# Tuning a minibinder against a bacterial nucleotidyltransferase domain-containing protein

The surface covered by this minibinder was a hydrophobic patch formed by a helix, a strand and nearby loops, with charged side chains around its rim. It belonged to a bacterial nucleotidyltransferase domain-containing protein, of which the sequence here may be a single domain.

Target: MSETPMTRQLSAEEMRRYRHSAEMRYLADQAQRDLRCQRAWQLARQAAALLKAQYGVSRVVAFGSLTHPGRFTRWSDLDLAARGLTAGNWLRAMSAVRALSDEIDINLVDVACCSPELATSILRDGVTL

Starting binder: MSRRSRILRYFDRLLASGITRTSLWEAYREVQAMTRPETDPKTRRLLRFIRRYLRRYLREFER

All structures and effects on binding were computed, not measured.

At the start, the binder's third helix lay across target A87, W90, V109 and C113 and formed salt bridges with target D77, D79 and D110. Its first helix covered target M94 and R98.

## Round 1: F49→A

Predicted binding was essentially unchanged by F49→A, and the starting design was retained. In the third helix, F49 had rested on target V109, whereas alanine only grazed target W90. Binder Y53 also traded a hydrogen bond to the backbone of target T86 for one to that of D110. The ring seemed dispensable in this design.

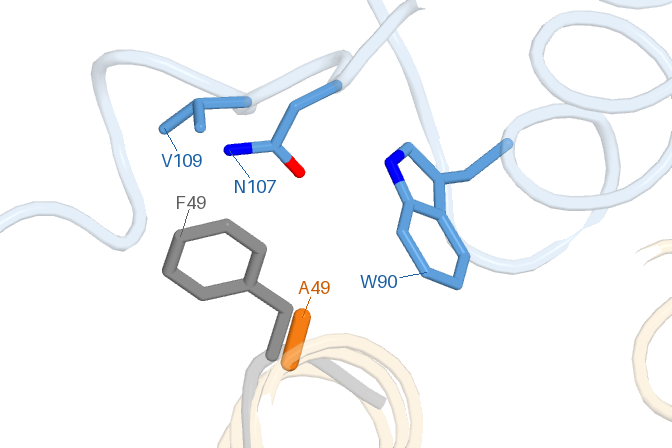
F49→A beside target W90, N107 and V109, with the old side chain in gray, the new one in orange and target residues in blue. In every panel, a dashed line is a polar contact in that particular model; only those that persist from model to model count as bonds in the text.

## Round 2: I50→T

The calculation strongly disfavored I50→T. This third-helix isoleucine had sat against target W90, and with threonine the binder could not be placed reliably. A smaller, more polar side chain probably covered the indole ring poorly.

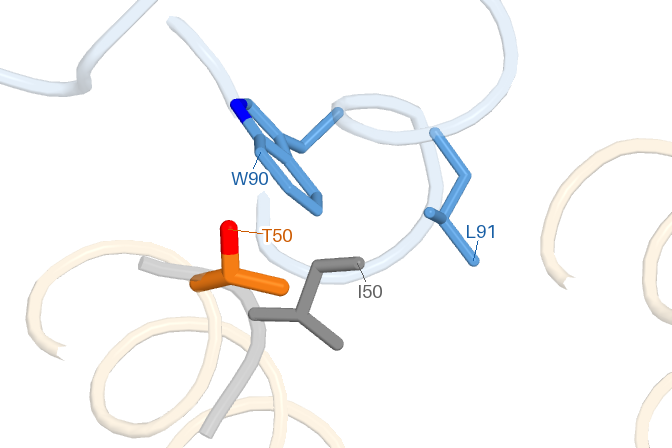
I50→T with target W90 and L91.

## Round 3: K42→N

K42→N gave a much poorer predicted binder. Early in the third helix, the lysine had lain against target D77, formed a salt bridge with it and hydrogen-bonded to the backbone of target W75. No dependable complex emerged with asparagine, which lacks both the charge and the reach.

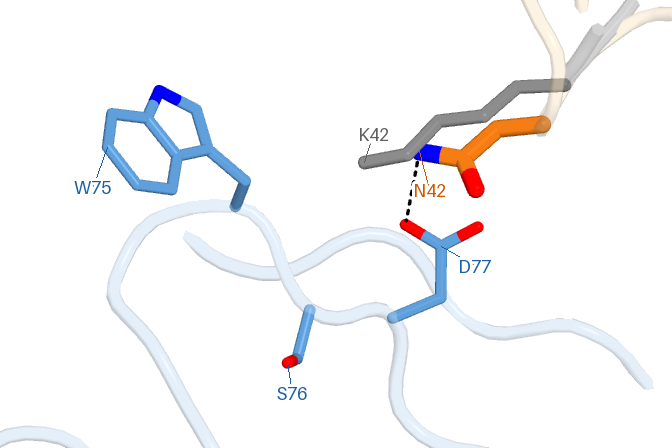
K42→N near target W75, S76 and D77.

## Round 4: L46→Q

Predicted affinity was far lower with L46→Q. This third-helix leucine had only brushed target M94, so its contacts did not explain why the binding mode became uncertain. It may have supported the binder's own fold.

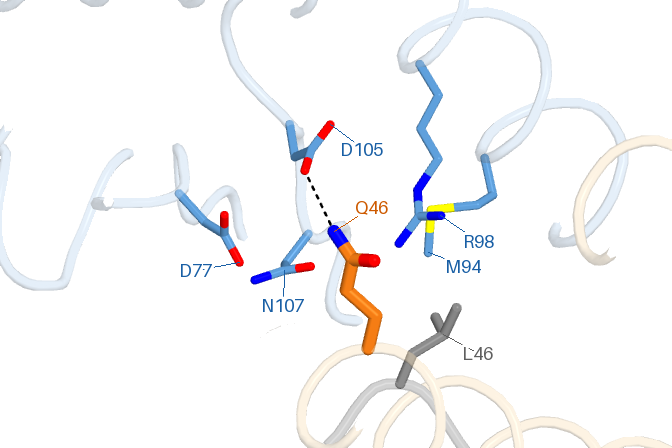
L46→Q among target D77, M94, R98, D105 and N107.

## Round 5: R45→Y

R45→Y was expected to hurt binding. The arginine, in the third helix, had paired with target D79, and the tyrosine variant had no trustworthy placement. Losing a positive charge beside an acidic stretch was the likely cost.

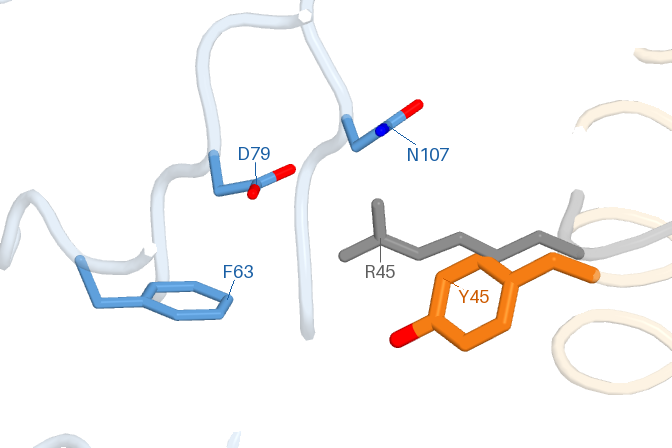
R45→Y with target F63, D79 and N107.

## Round 6: I50→W

With I50→W, predicted binding was greatly reduced. Isoleucine had fitted against target W90, but tryptophan left the binder's position unresolved. Together with the threonine result, this suggested that the site needed a hydrophobic group of moderate size.

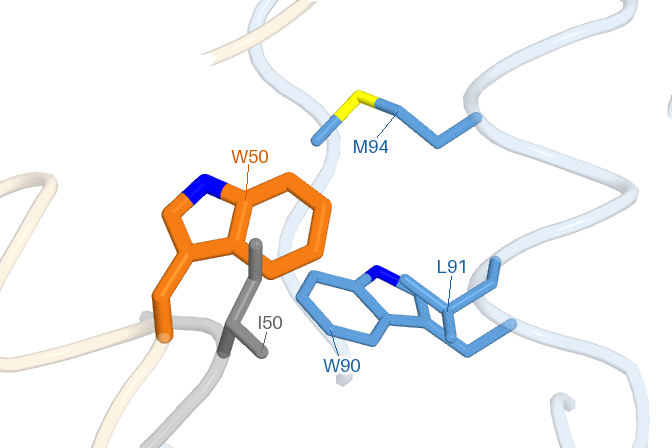
I50→W beside target W90, L91 and M94.

## Round 7: F49→Y

F49→Y left predicted affinity about level, so the start remained the best design so far. Tyrosine leaned on target V109 just as phenylalanine had, and its hydroxyl brought no evident benefit.

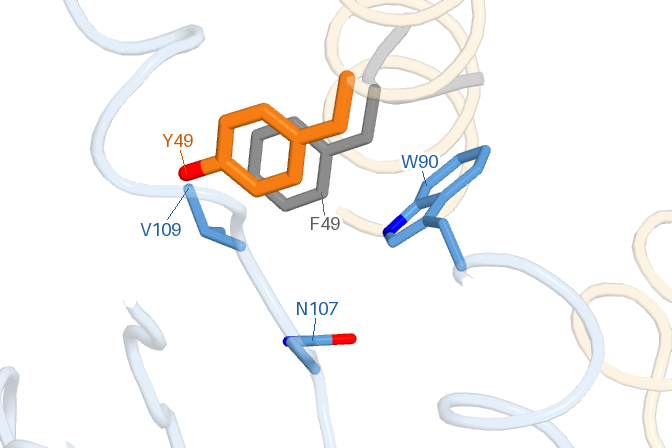
F49→Y with target W90, N107 and V109.

## Round 8: Y53→N

The calculation strongly favored Y53→N, and the swap was carried forward. From the third helix, tyrosine had contacted target T86, A87 and W90 and hydrogen-bonded to the backbone of the first two. Asparagine instead nestled against target W90 and C113.

Binder L54 and Y57 now reached target W90, and binder K42 gained a salt bridge to target D105. In exchange, binder R4 lost its bridge to target D77, and Y57 its hydrogen bond to the target A87 backbone. Removing a bulky ring plausibly let the helix settle around W90, which can be worth more than the ring's own contacts.

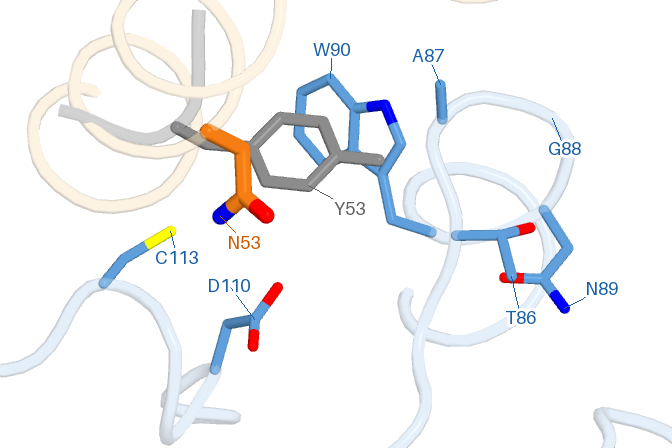
Y53→N amid target T86, A87, W90, D110 and C113.

## Round 9: L8→V

L8→V made a better predicted binder and joined Y53→N in the best design so far. In the first helix, leucine had by now been touching only target M94, while valine met L91, M94, S95 and R98. Binder D12 also picked up target L91. The shorter side chain may have let the two helices sit closer together.

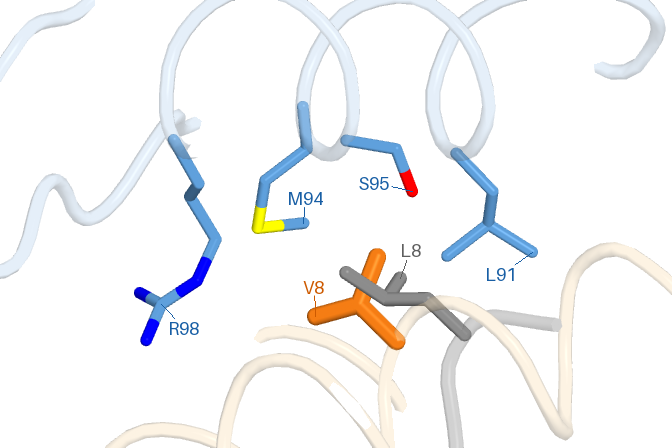
L8→V facing target L91, M94, S95 and R98.

## Round 10: N53→D

N53→D was expected to hurt badly. Asparagine had lain against target W90, and the aspartate variant yielded no convincing complex. Since the two are nearly the same size, charge was the likely cause: a carboxylate is costly to bury, and target D110 was nearby.

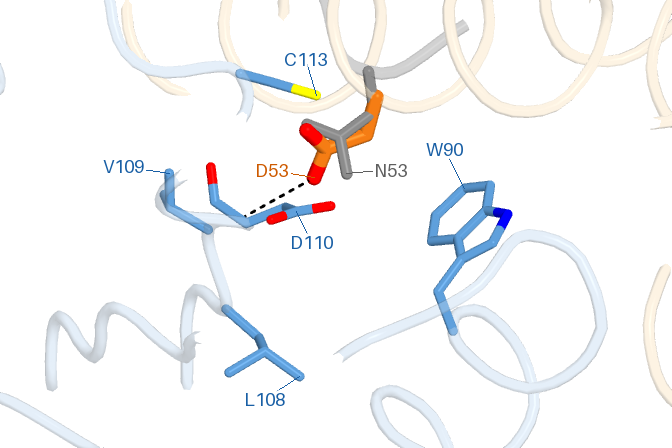
N53→D with target W90, L108, V109, D110 and C113.

## Round 11: R21→E

R21→E made no real difference to predicted binding and was not kept. Neither side chain at this second-helix position made lasting contact with the target, which probably explained the tolerance for charge reversal. Elsewhere, binder K42 settled against target D77 and lost its salt bridge to D105.

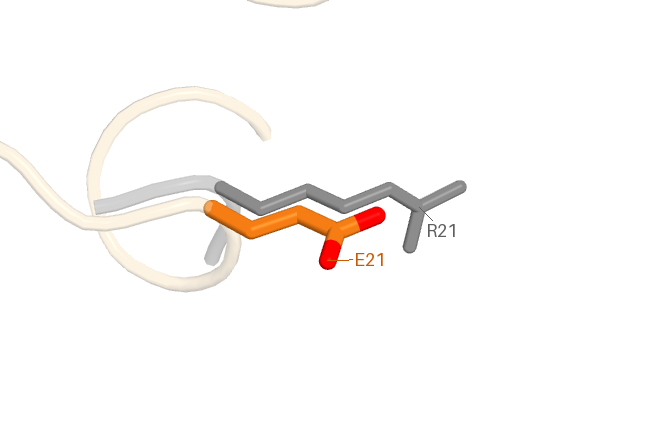
R21→E, with no target residue near enough to draw.

## Round 12: F49→Y

On the design carrying V8 and N53, F49→Y sharply lowered predicted affinity. Either ring contacted target N107 and V109, so local packing offered no explanation. Farther away, binder D12 lost its packing against target L91 and R92, and binder I19 left target G88, although binder K42 and R56 gained contacts. A swap that had been neutral in round 7 thus depended on its surroundings.

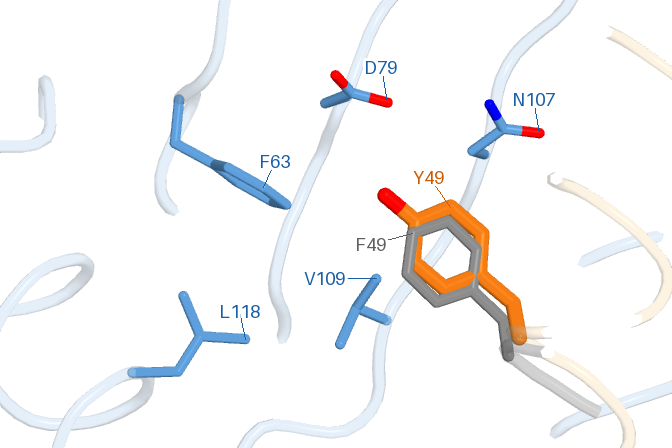
F49→Y among target F63, D79, N107, V109 and L118.

## Round 13: N53→L

N53→L produced a far poorer predicted binder. Leucine kept the contact with target W90 and also touched C113, so the contacts alone did not account for the drop. The polarity or flat shape of the amide may have mattered.

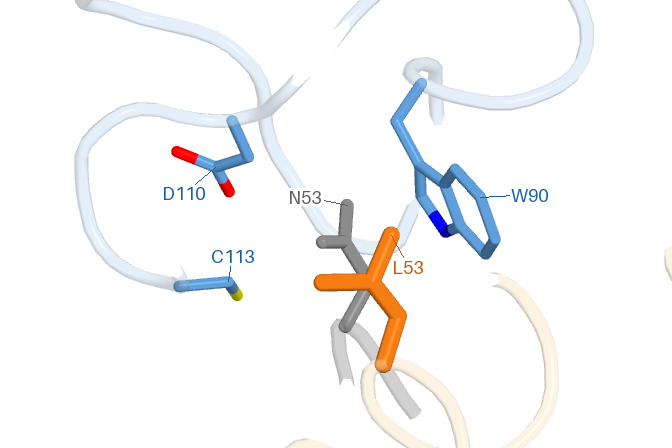
N53→L beside target W90, D110 and C113.

## Round 14: N53→V

N53→V was heavily disfavored by the calculation. Valine likewise retained target W90 and added C113. Binder L46 and Y57 gained contacts, but binder I19 lost target A87 and G88, and binder K42 lost its bridge to target D105. Across the variants tried, position 53 appeared to prefer something small, polar and uncharged.

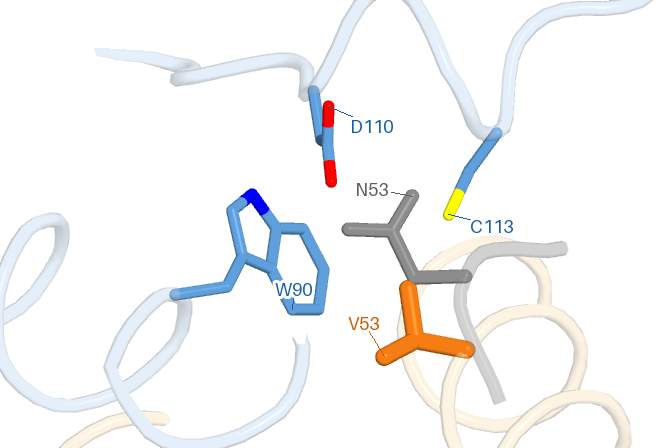
N53→V beside target W90, D110 and C113.

## Round 15: R56→I

Predicted binding improved with R56→I, making L8→V + Y53→N + R56→I the best design so far. Late in the third helix, both side chains rested on target C113, and after the swap binder R52 gained a hydrogen bond to that residue's backbone. The arginine's original salt bridge to target D110 had already gone, so a compact hydrophobic group perhaps suited the remaining contact better.

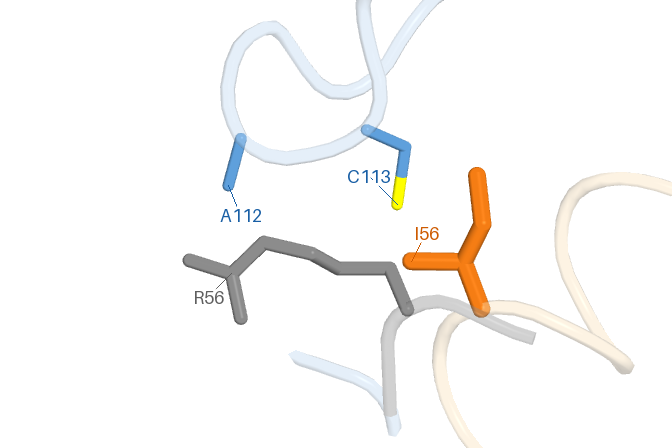
R56→I next to target A112 and C113.

## Round 16: F49→K

Predicted affinity fell steeply with F49→K. By this stage the phenylalanine had been lodged among target W90, M94, L108 and V109. Lysine instead paired with target D79 and lay along N107, the binder shifted, and binder S5 lost its packing against target R98. The new salt bridge apparently could not replace a well-buried ring.

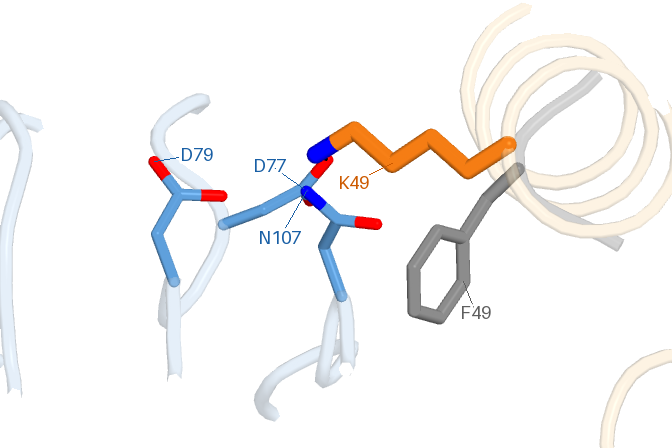
F49→K near target D77, D79 and N107, with the old binder overlaid on the new pose.

## Round 17: Y57→L

The calculation disfavored Y57→L. This third-helix tyrosine had spanned target T86, A87, W90 and C113 and hydrogen-bonded to D110, whereas leucine reached only A87 and G88. Among other rearrangements, binder R4 came close to the similarly charged target R98. Both the broad ring and its hydroxyl may have contributed, though this swap could not separate them.

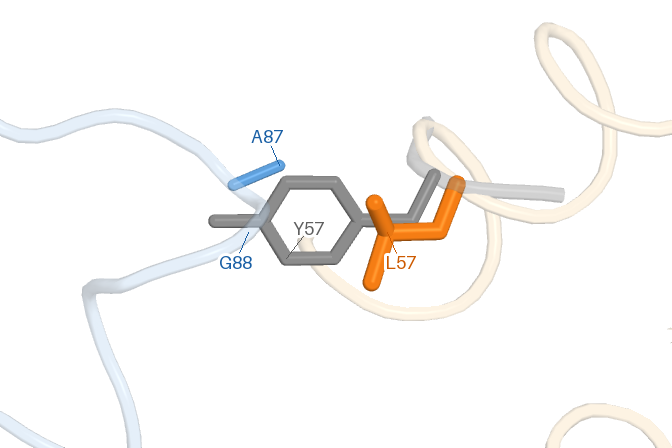
Y57→L near target A87 and G88, with the old binder overlaid on the new pose.

## Round 18: R45→Y

R45→Y reduced predicted binding relative to the best design so far. The arginine, by now paired with target D77, gave way to a ring that scarcely reached target N107, and binder F49 lost contact with target W90 and M94. As in round 5, the acidic rim seemed to prefer a positive partner.

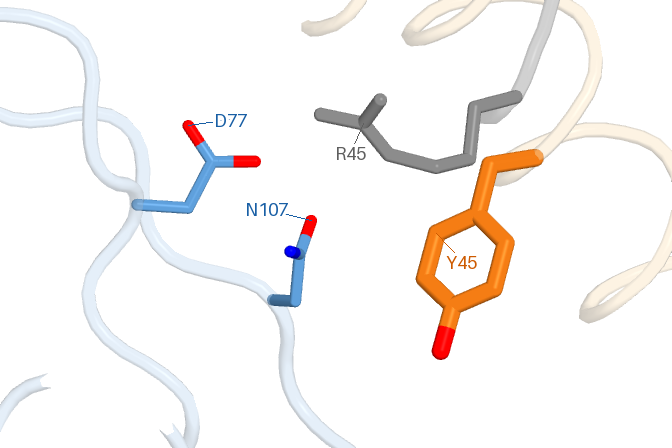
R45→Y with target D77 and N107.

## What this target wants from a binder

The best design overall carried L8→V + Y53→N + R56→I. It was a far better predicted binder than the start, with a confidently modelled interface.

Final binder: MSRRSRIVRYFDRLLASGITRTSLWEAYREVQAMTRPETDPKTRRLLRFIRRNLRIYLREFER

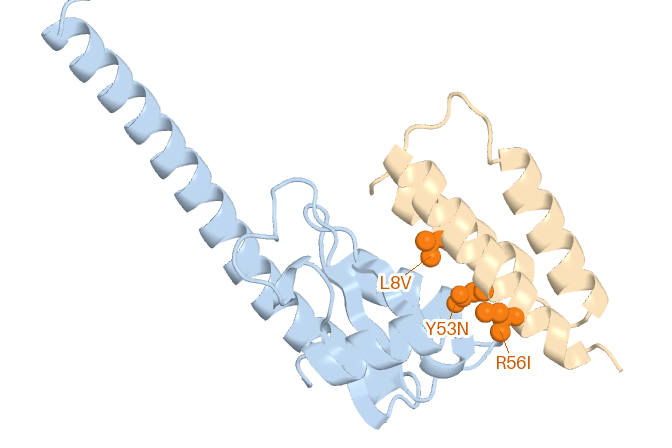
The final complex, with the target in pale blue, the binder in pale orange and the side chains from L8→V + Y53→N + R56→I as orange spheres.

The predictions favored a third helix fitted closely around target W90, with a medium-sized hydrophobic residue at binder position 50, a small neutral amide at 53 and tyrosine at 57. Phenylalanine at 49 was replaceable at first but preferred in later designs. Compact hydrophobic side chains did well at 8, against target M94 and its neighbors, and at 56, against target C113, while leucine beat glutamine at 46. At the rim, the calculations favored long, positive side chains at binder 42 and 45, facing the acidic patch of target D77 and D105. Binder R4 and D12 also formed salt bridges, but were never varied.

The changes to avoid, by these predictions, were removing the charges at 42 and 45, making 50 polar or oversized, putting an acidic, aliphatic or bulky aromatic residue at 53, trading the ring at 57 for leucine, and introducing tyrosine or lysine at 49 in the refined interface.